# Tuning a nanobody against a BrnT family toxin

The starting design is a nanobody that sits across two neighboring patches of its target, a BrnT family toxin from Pseudomonadota. Its CDR2 loop meets a surface of loops and strand, while its framework and CDR3 cover the helix at the end of the target chain. Every structure and outcome here comes from a model's prediction, not from an experiment.

Target sequence: MNLDWDEEKRRATLAHRELDFADCAEVFADVTFEFPDKRKDYGEARTVCIGFLKNRMVAVVYMQRGDTRRIISMRKCNEREIKIYRERLAG

Starting design: QWQLVESGGGLVQAGGSLRLSCTASGFTIRRYPVGWYRQTAGNEREWVAFITGGDNPGYADSVKGRFTISRDNAKNTVYLQMNSLKPEDTAVYYCATRSASPGRWYSWGQGTPVTVSS

Predicted starting complex, target first:
């Protein structure tokens, strides 16, 4: 699986949030839960992936394009997302 | 032949500590999430803690700050360190491993009883 992104967006996210899109491979390599991004944008479908990066829970928005995931955004999870992850993993 | 075996339970006074072990045989636990659960008679199993394959932990609110989950891949074992134990922690403790697929567990252990006396 390959990752790509808008480099300007990656640098901005790293500067403002201390999260690097380049680390998304670590997020995807552990247990994640995904759901469609229902915010309507013109264009391709987007997926919200909640998982872990270095013991912190993060949400990654991406578009799947064949064997490549294009990373759109990355942020820390809110409390509702943390609860969903715990409930889905714990059963 | 794929098994999880819990050990380390026993009788302990309130305020005490125990370390539970969950040892895998027949497979390598490194890649699998492991959860700890507990159950009292007549009740459903209650989730206590998990550790993901990437060593990311999570805890139920009732045990946060008192319990710590960890993994020792060399021993193919996941531990639950239980500190500041309360009588309410009395239960049979089970570990389980789970696929990445939601709602499905691959294997459960047989349980290790913990009794916390006042």
């Amino acid at each position: 699986m390959n990752l790509d992104w808008d480099e300007e967006k990656r640098r901005a996210t790293l500067a403002h949030r201390e999260l690097d899109f380049a680390d998304c491979a670590e997020v995807f390599a552990d247990v994640t839960f995904e759901f469609p991004d229902k915010r309507k944008d013109y264009g391709e479908a987007r997926t919200v992936c909640i998982g872990f990066l270095k013991n912190r829970m993060v949400a990654v928005v991406y578009m799947q394009r064949g064997d490549t995931r294009r990373i759109i955004s990355m942020r820390k999870c809110n409390e509702r997302e943390i609860k969903i992850y715990r409930e889905r993993l714990a059963g | 032949q794929w098994q999880l075996v819990e050990s380390g339970g026993g009788l302990v006074q309130a305020g005490g500590s125990l370390r539970l072990s969950c040892t895998a045989s027949g497979f390598t636990i490194r890649r699998y999430p492991v959860g700890w659960y507990r159950q009292t008679a007549g009740n459903e199993r209650e989730w206590v803690a998990f550790i993901t394959g990437g060593d990311n932990p999570g805890y139920a609110d009732s045990v946060k700050g008192r319990f710590t989950i960890s993994r020792d891949n060399a021993k193919n074992t996941v531990y639950l360190q239980m500190n500041s134990l309360k009588p309410e922690d009395t239960a049979v403790y089970y570990c389980a491993t789970r696929s990445a697929s939601p709602g499905r567990w691959y294997s459960w252990g047989q349980g290790t009883p913990v009794t916390v006396s006042s």

Numbering runs sequentially along each chain, without an antibody scheme. Binder Thr52, Asn56 and the backbone of Gly54 hydrogen-bond to target Asp30. Binder Phe50 lies against target Phe52, Tyr85, Arg86 and Leu89. Along the target helix, binder Tyr37 and Arg98 hydrogen-bond to the backbone, while binder Trp47 and Trp105 supply packing.

Each round makes swaps in the working design, the best binder so far, and is judged against it.

## Round 1

The swaps are proline 33 to isoleucine and tyrosine 59 to tryptophan. Pro33, in CDR1, rests on target Val31 and Leu89; Tyr59, in CDR2, grazes target Arg86.

Computed binding goes up, and this becomes the working design. Ile33 keeps only the Val31 contact, but binder Thr52 and Ala100 now reach that valine too, and binder Pro57 meets target Asn55. Closer packing around Val31 may explain the gain, though neither swap is tested alone.

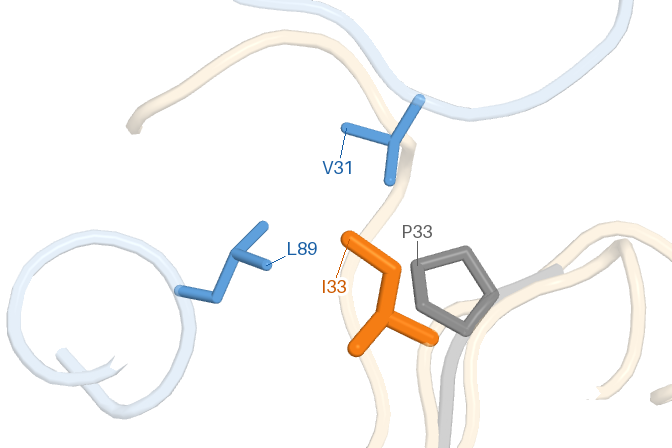
Proline 33 to isoleucine, with the old side chain gray, the new one orange, and target Val31 and Leu89 blue. Here and below, any dashes link polar atoms that lie close in one sampled model; some don't hold up in repeat predictions, and the text doesn't count them.

## Round 2

In CDR2, aspartate 55 goes to isoleucine and glycine 58 to asparagine. Asp55 only brushes target Asn55, and Gly58 has no lasting contact.

The variant underperforms in silico and is dropped. Asn58 gains packing against target Phe52 and Arg86, plus a hydrogen bond to the latter, so the contacts do not explain the loss.

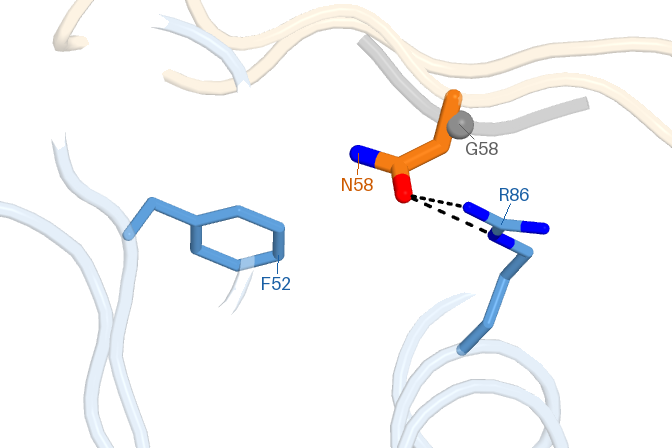
Glycine 58 to asparagine, beside target Phe52 and Arg86.

## Round 3

Next come phenylalanine 50 to tyrosine and, in CDR3, alanine 100 to valine. Phe50 touches target Phe52, Arg86 and Leu89, and Ala100 touches target Val31.

Computed binding is essentially unchanged, so the working design stays. Tyr50 keeps Arg86 and Leu89 but loses Phe52, and Val100 makes no steady contact. Either aromatic ring seems able to cover the helix.

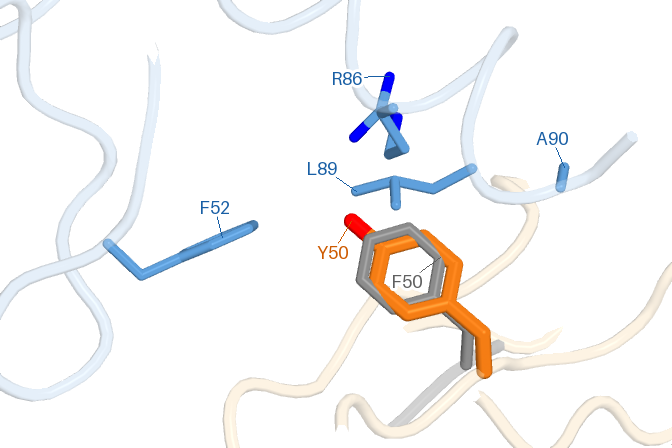
Phenylalanine 50 to tyrosine, among target Phe52, Arg86, Leu89 and Ala90.

## Round 4

Threonine 52 goes to tyrosine and glycine 58 to arginine. Thr52 hydrogen-bonds to target Asp30 and nestles against target Val31 and Phe52; Gly58 sits free.

Computed binding falls steeply, and the model cannot place the variant reliably. A ring may not fit the threonine's space, and Arg58 could repel target Arg86.

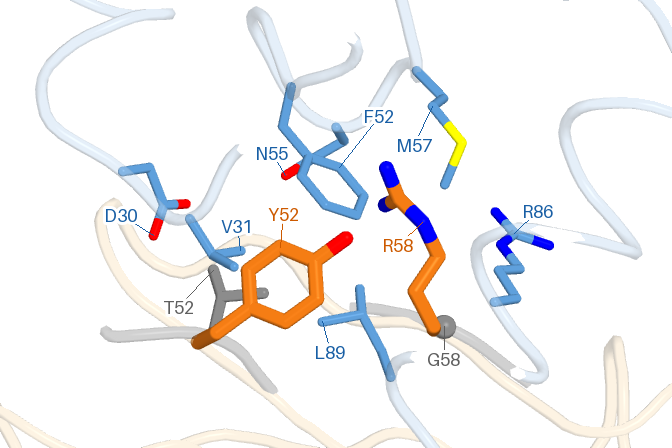
Threonine 52 to tyrosine and glycine 58 to arginine, overlaid on the earlier pose near target Asp30, Phe52 and Arg86.

## Round 5

This round pairs asparagine 56 to tryptophan with alanine 100 to valine. On the target, Asn56 bonds to Asp30 and the Asn55 backbone and touches Phe52, while Ala100 meets Val31.

The variant is expected to be a much weaker binder, with no dependable pose. Val100 was tolerated in round 3, so suspicion falls on Trp56, which is unlikely to reproduce the small amide's hydrogen bonds.

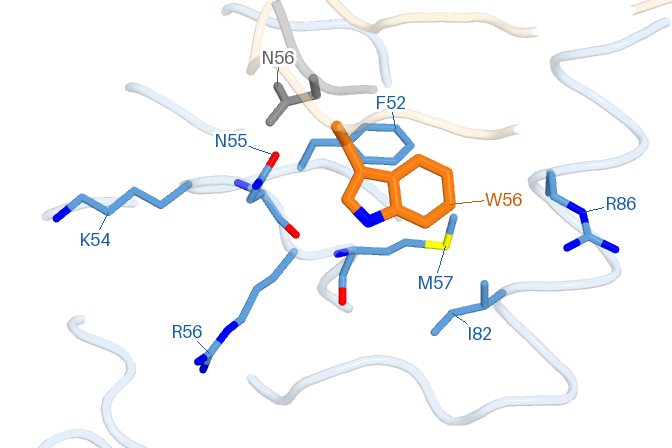
Asparagine 56 to tryptophan, near target Phe52, Lys54 and Asn55.

## Round 6

The swaps are threonine 52 to isoleucine and glycine 53 to methionine. Thr52 bonds to target Asp30, which Gly53 just skims.

The pair badly underperforms in silico, leaving its placement uncertain. Isoleucine is branched like threonine but has no hydroxyl, so a lost hydrogen bond is plausible; methionine's length may also matter.

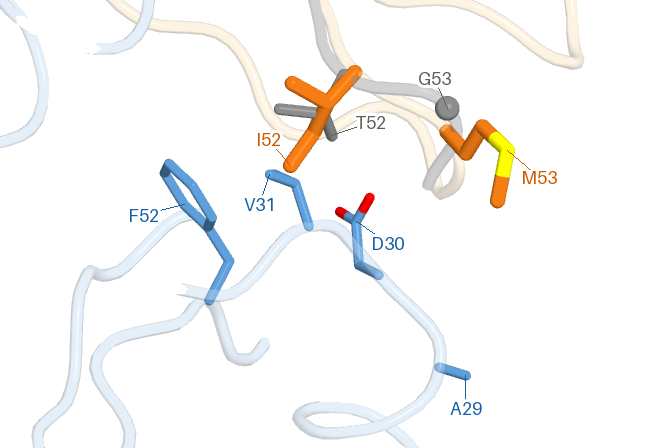
Threonine 52 to isoleucine and glycine 53 to methionine, overlaid on the earlier pose near target Asp30 and Val31.

## Round 7

Threonine 52 goes to isoleucine, proline 57 to threonine and alanine 100 to proline. Their target partners include Asp30, Asn55 and Val31, respectively.

Computed binding drops sharply, and no clear pose emerges. Ile52 is shared with round 6, which again suggests that the hydroxyl matters, without isolating it.

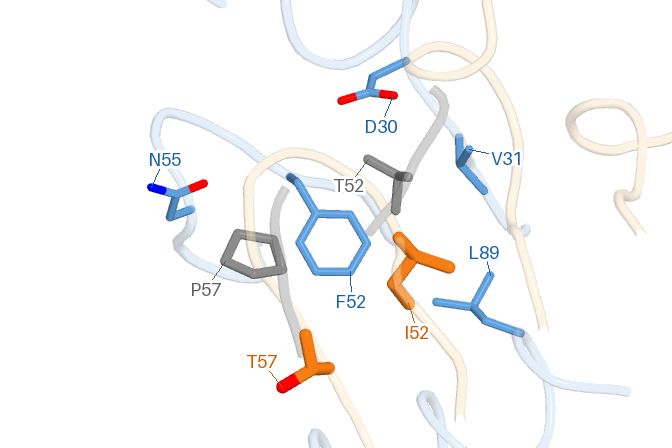
Threonine 52 to isoleucine and proline 57 to threonine, near target Asp30, Val31 and Asn55.

## Round 8

Three CDR2 swaps come together: phenylalanine 50 to methionine, glycine 54 to glutamate and proline 57 to tyrosine. Phe50 spans the target's strand and helix, the Gly54 backbone bonds to target Asp30, and Pro57 leans on target Asn55.

They are predicted to diminish binding greatly. With no trustworthy pose, the causes are guesses: a missing aromatic ring, or a negative charge beside Asp30.

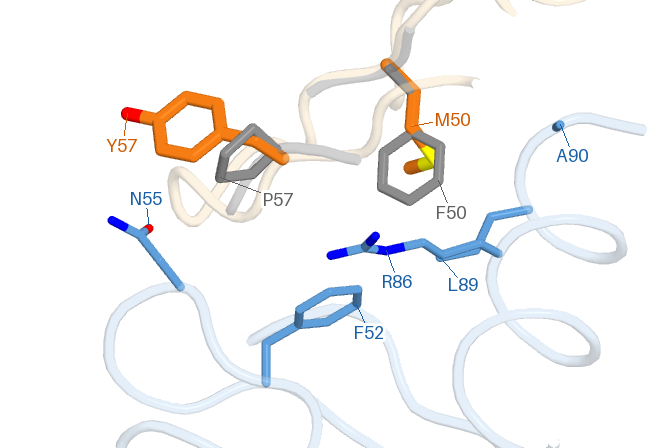
Phenylalanine 50 to methionine and proline 57 to tyrosine, overlaid on the earlier pose near target Phe52, Asn55 and Arg86.

## Round 9

Glycine 54 and proline 57, which contact target Asp30 and Asn55 respectively, both go to histidine.

Computed binding goes down. Each histidine hydrogen-bonds to its predecessor's partner, but binder Phe50 loses target Arg86 and Leu89, and binder Thr52 loses target Phe52. The local gains appear to cost packing elsewhere.

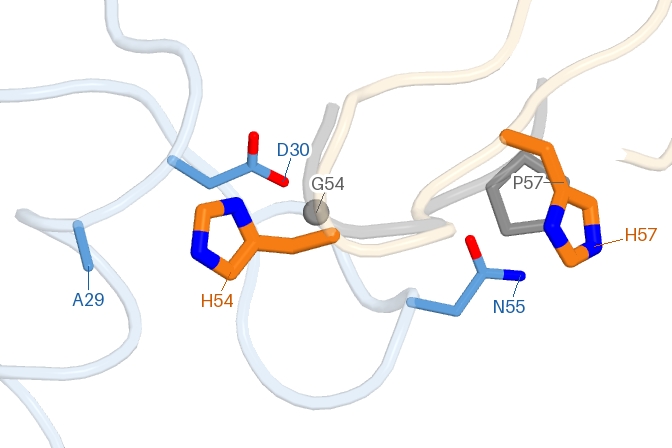
Glycine 54 and proline 57 to histidine, beside target Ala29, Asp30 and Asn55.

## Round 10

Threonine 52 goes to tyrosine and glycine 54 to arginine. Both old residues hydrogen-bond to target Asp30.

A far weaker binder is expected, and its position is unresolved. Arginine could in principle pair with the aspartate, but two large side chains probably crowd this turn.

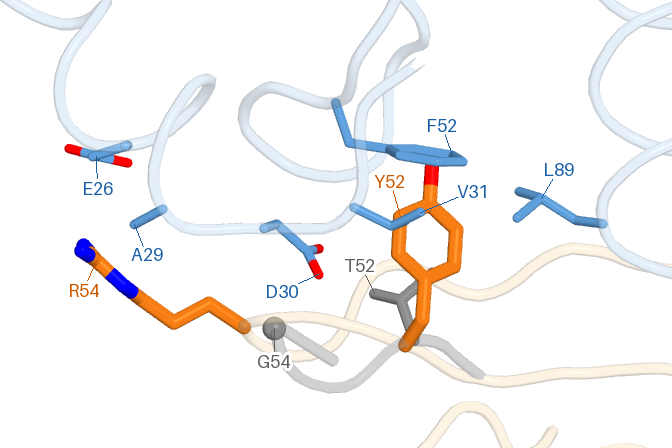
Threonine 52 to tyrosine and glycine 54 to arginine, overlaid on the earlier pose near target Glu26, Asp30 and Val31.

## Round 11

Here phenylalanine 50 goes to glutamate and glycine 58 to threonine. Phe50 covers target Phe52, Arg86 and Leu89; Gly58 has no regular partner.

Computed binding plunges, with no reliable pose. Despite the nearby arginine, burying a carboxylate against phenylalanine and leucine is likely costly.

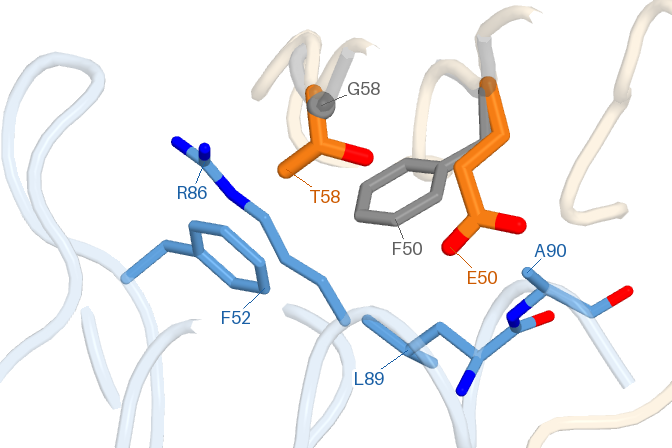
Phenylalanine 50 to glutamate and glycine 58 to threonine, overlaid on the earlier pose near target Phe52, Arg86 and Leu89.

## Round 12

The swaps are proline 57 to tryptophan and arginine 98 to leucine. Pro57 touches target Asn55, while Arg98, in CDR3, bonds to the backbone of target Arg88 and Leu89.

This variant underperforms heavily in silico and cannot be placed with confidence. A helix's end exposes carbonyl oxygens that suit arginine, and leucine presumably leaves them unpartnered. Trp57 may add crowding.

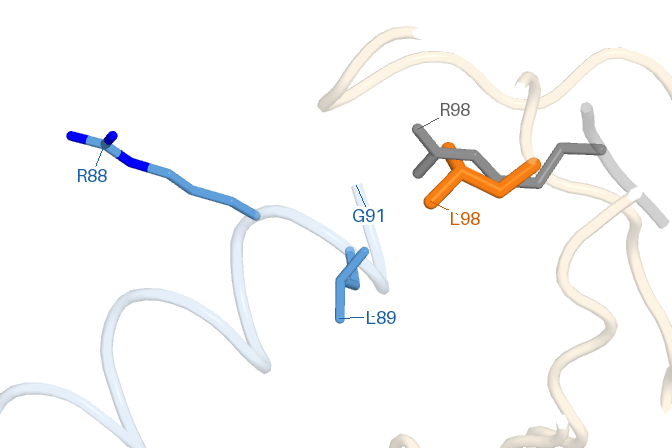
Arginine 98 to leucine, near target Arg88, Leu89 and Gly91.

## Round 13

Isoleucine 33 goes to alanine and tryptophan 59 to tyrosine. Ile33 presses on target Val31, and Trp59 grazes target Arg86.

Computed binding goes far down, and the pose is uncertain. Tyrosine already sat at 59 in the starting complex, so the likelier cause is that alanine is too small to cover Val31.

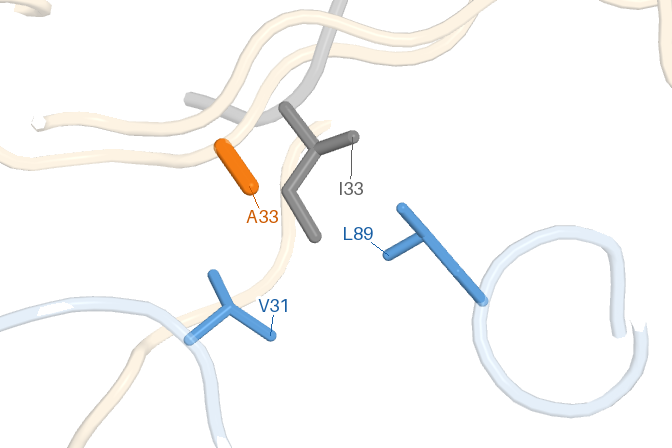
Isoleucine 33 to alanine, beside target Val31 and Leu89.

## Round 14

Glycine 58 goes to glutamate and arginine 98 to isoleucine. Of the two, only Arg98 holds the target, through the backbone of Arg88 and Leu89.

The swaps are predicted to diminish binding severely, and no firm pose results. As in round 12, a hydrocarbon side chain cannot replace arginine's hydrogen bonds, though Glu58 may contribute.

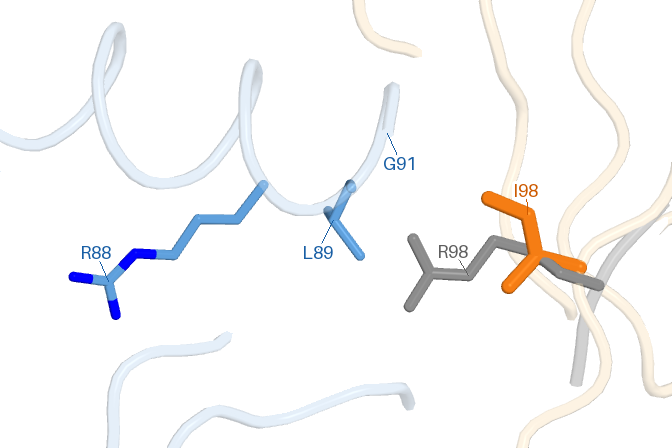
Arginine 98 to isoleucine, overlaid on the earlier pose near target Arg88, Leu89 and Gly91.

## Round 15

Still on the round 1 design, arginine 30 goes to serine, glycine 53 to proline and proline 57 to threonine. Arg30, in CDR1, has no steady contact; Gly53 skims target Asp30, and Pro57 touches target Asn55.

The variant outperforms in silico and becomes the working design. Thr57 bonds to Asn55 through both backbone and side chain. Pro53 lightly touches target Asp30 and Val31, Ser30 stays free, and binder Thr52 loses target Phe52. The new bonds and a stiffer turn may both help, but credit cannot be divided.

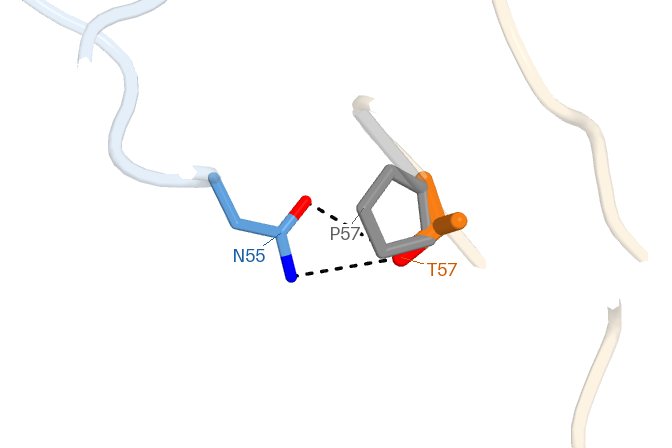
Proline 57 to threonine, beside target Asn55.

## Round 16

Isoleucine 33 goes to aspartate and glycine 54 to asparagine. The old residues meet target Val31 and Asp30, respectively.

Computed binding goes down markedly. Asp33 bonds to target Tyr85 and Asn54 to the target Ala29 backbone, but the pose shifts: binder Phe50 loses target Arg86 and Leu89, and binder Trp47 loses target Ala90. A charge on the nonpolar patch may be what displaces the binder.

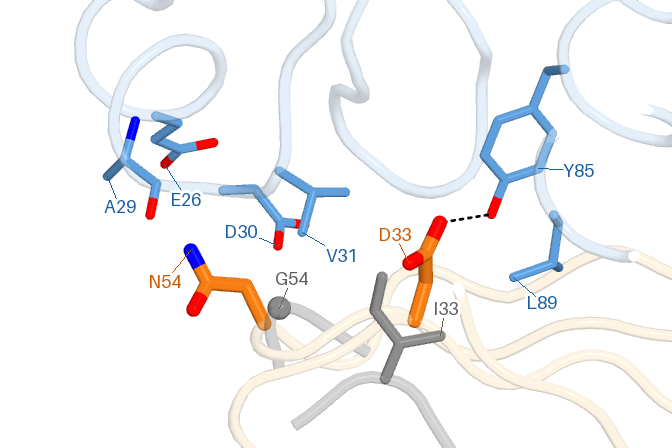
Isoleucine 33 to aspartate and glycine 54 to asparagine, near target Ala29, Asp30, Val31 and Tyr85.

## Round 17

The swaps are tryptophan 59 to tyrosine and, in CDR3, serine 99 to aspartate. Trp59 brushes target Arg86, and Ser99 has no lasting contact.

Together they are predicted to boost binding, and both are carried forward. Neither gains a contact itself, but framework Asp61 forms a salt bridge with target Arg86, and binder Ala100 reaches target Phe33. The benefit looks indirect.

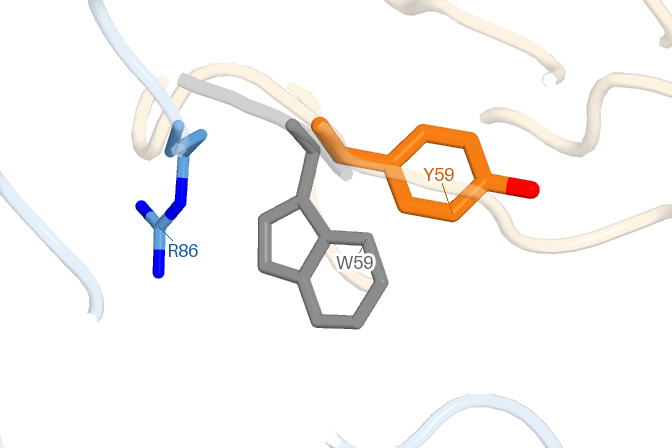
Tryptophan 59 to tyrosine, beside target Arg86.

## Round 18

Isoleucine 33 goes to leucine and arginine 98 to glutamine. Ile33 covers target Val31, and Arg98 holds the backbone of target Arg88 and Leu89.

The result is expected to be a much weaker binder. Leu33 keeps Val31 and adds Leu89, while Gln98 bonds to the target Ala90 backbone instead, and binder Ala100 loses target Phe33. Rounds 12 and 14 also removed Arg98, so its reach and charge probably matter.

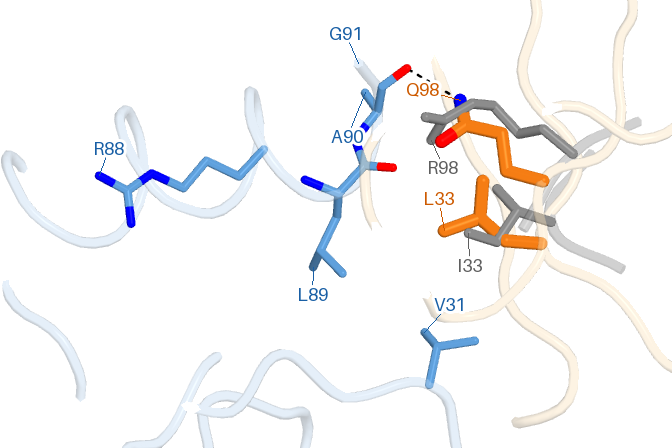
Arginine 98 to glutamine and isoleucine 33 to leucine, near target Val31, Arg88, Leu89 and Ala90.

## Round 19

Proline 53 goes to glycine, threonine 57 to isoleucine and alanine 100 to proline. On the target, Pro53 skims Asp30 and Val31, Thr57 bonds to Asn55, and Ala100 touches Phe33.

The variant underperforms in silico by a wide margin. Ile57 keeps only the backbone bond, Pro100 moves to Val31, and binder Trp105 loses its contact with target Gly91. A missing hydroxyl, a looser turn and altered CDR3 packing could each contribute.

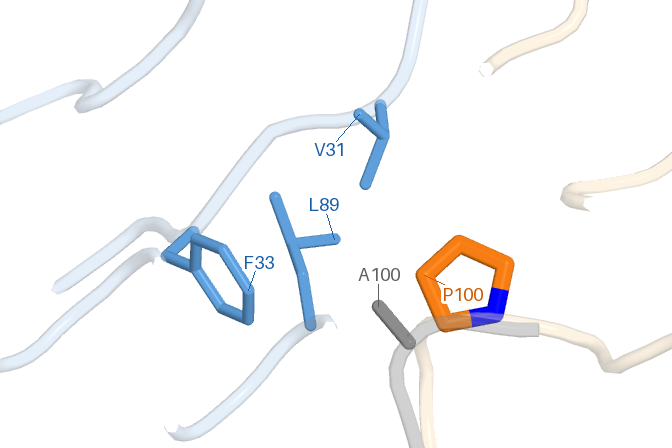
Alanine 100 to proline, near target Val31, Phe33 and Leu89.

## What this target wants

The best design is that of round 17, which builds on rounds 1 and 15 and is expected to be a far stronger binder than the start. It carries Ser30, Ile33, Pro53, Thr57 and Asp99, with position 59 back to tyrosine.

Final design: QWQLVESGGGLVQAGGSLRLSCTASGFTISRYIVGWYRQTAGNEREWVAFITPGDNTGYADSVKGRFTISRDNAKNTVYLQMNSLKPEDTAVYYCATRDASPGRWYSWGQGTPVTVSS

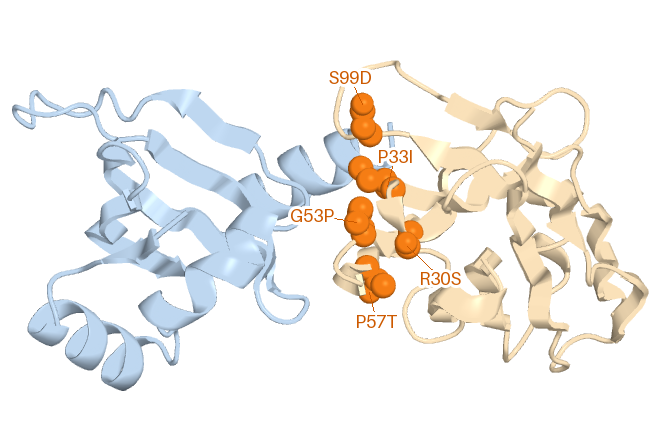
The final complex, with the target pale blue, the binder pale orange, and side chains that differ from the start as orange spheres.

At target Asp30 and Asn55, the predictions favor a compact CDR2 rich in hydrogen bonds: binder Thr52, Gly54, Asn56 and Thr57. Over the nonpolar surface, they favor isoleucine at binder position 33 against target Val31, and an aromatic ring at 50 against target Arg86 and Leu89. At the helix's end they favor binder Arg98, supported in the model by framework Tyr37, Trp47 and Asp61, which are never swapped.

The predictions disfavor bulky residues at binder positions 52, 54 and 56, acidic residues at 33 or 50, and losing either the Thr52 hydroxyl or Arg98. Every variant replacing Gly58 also underperforms in silico. Because swaps come in groups, these preferences are inferences, but rounds 9 and 16 share a warning: new hydrogen bonds need not raise computed binding when the central packing is lost.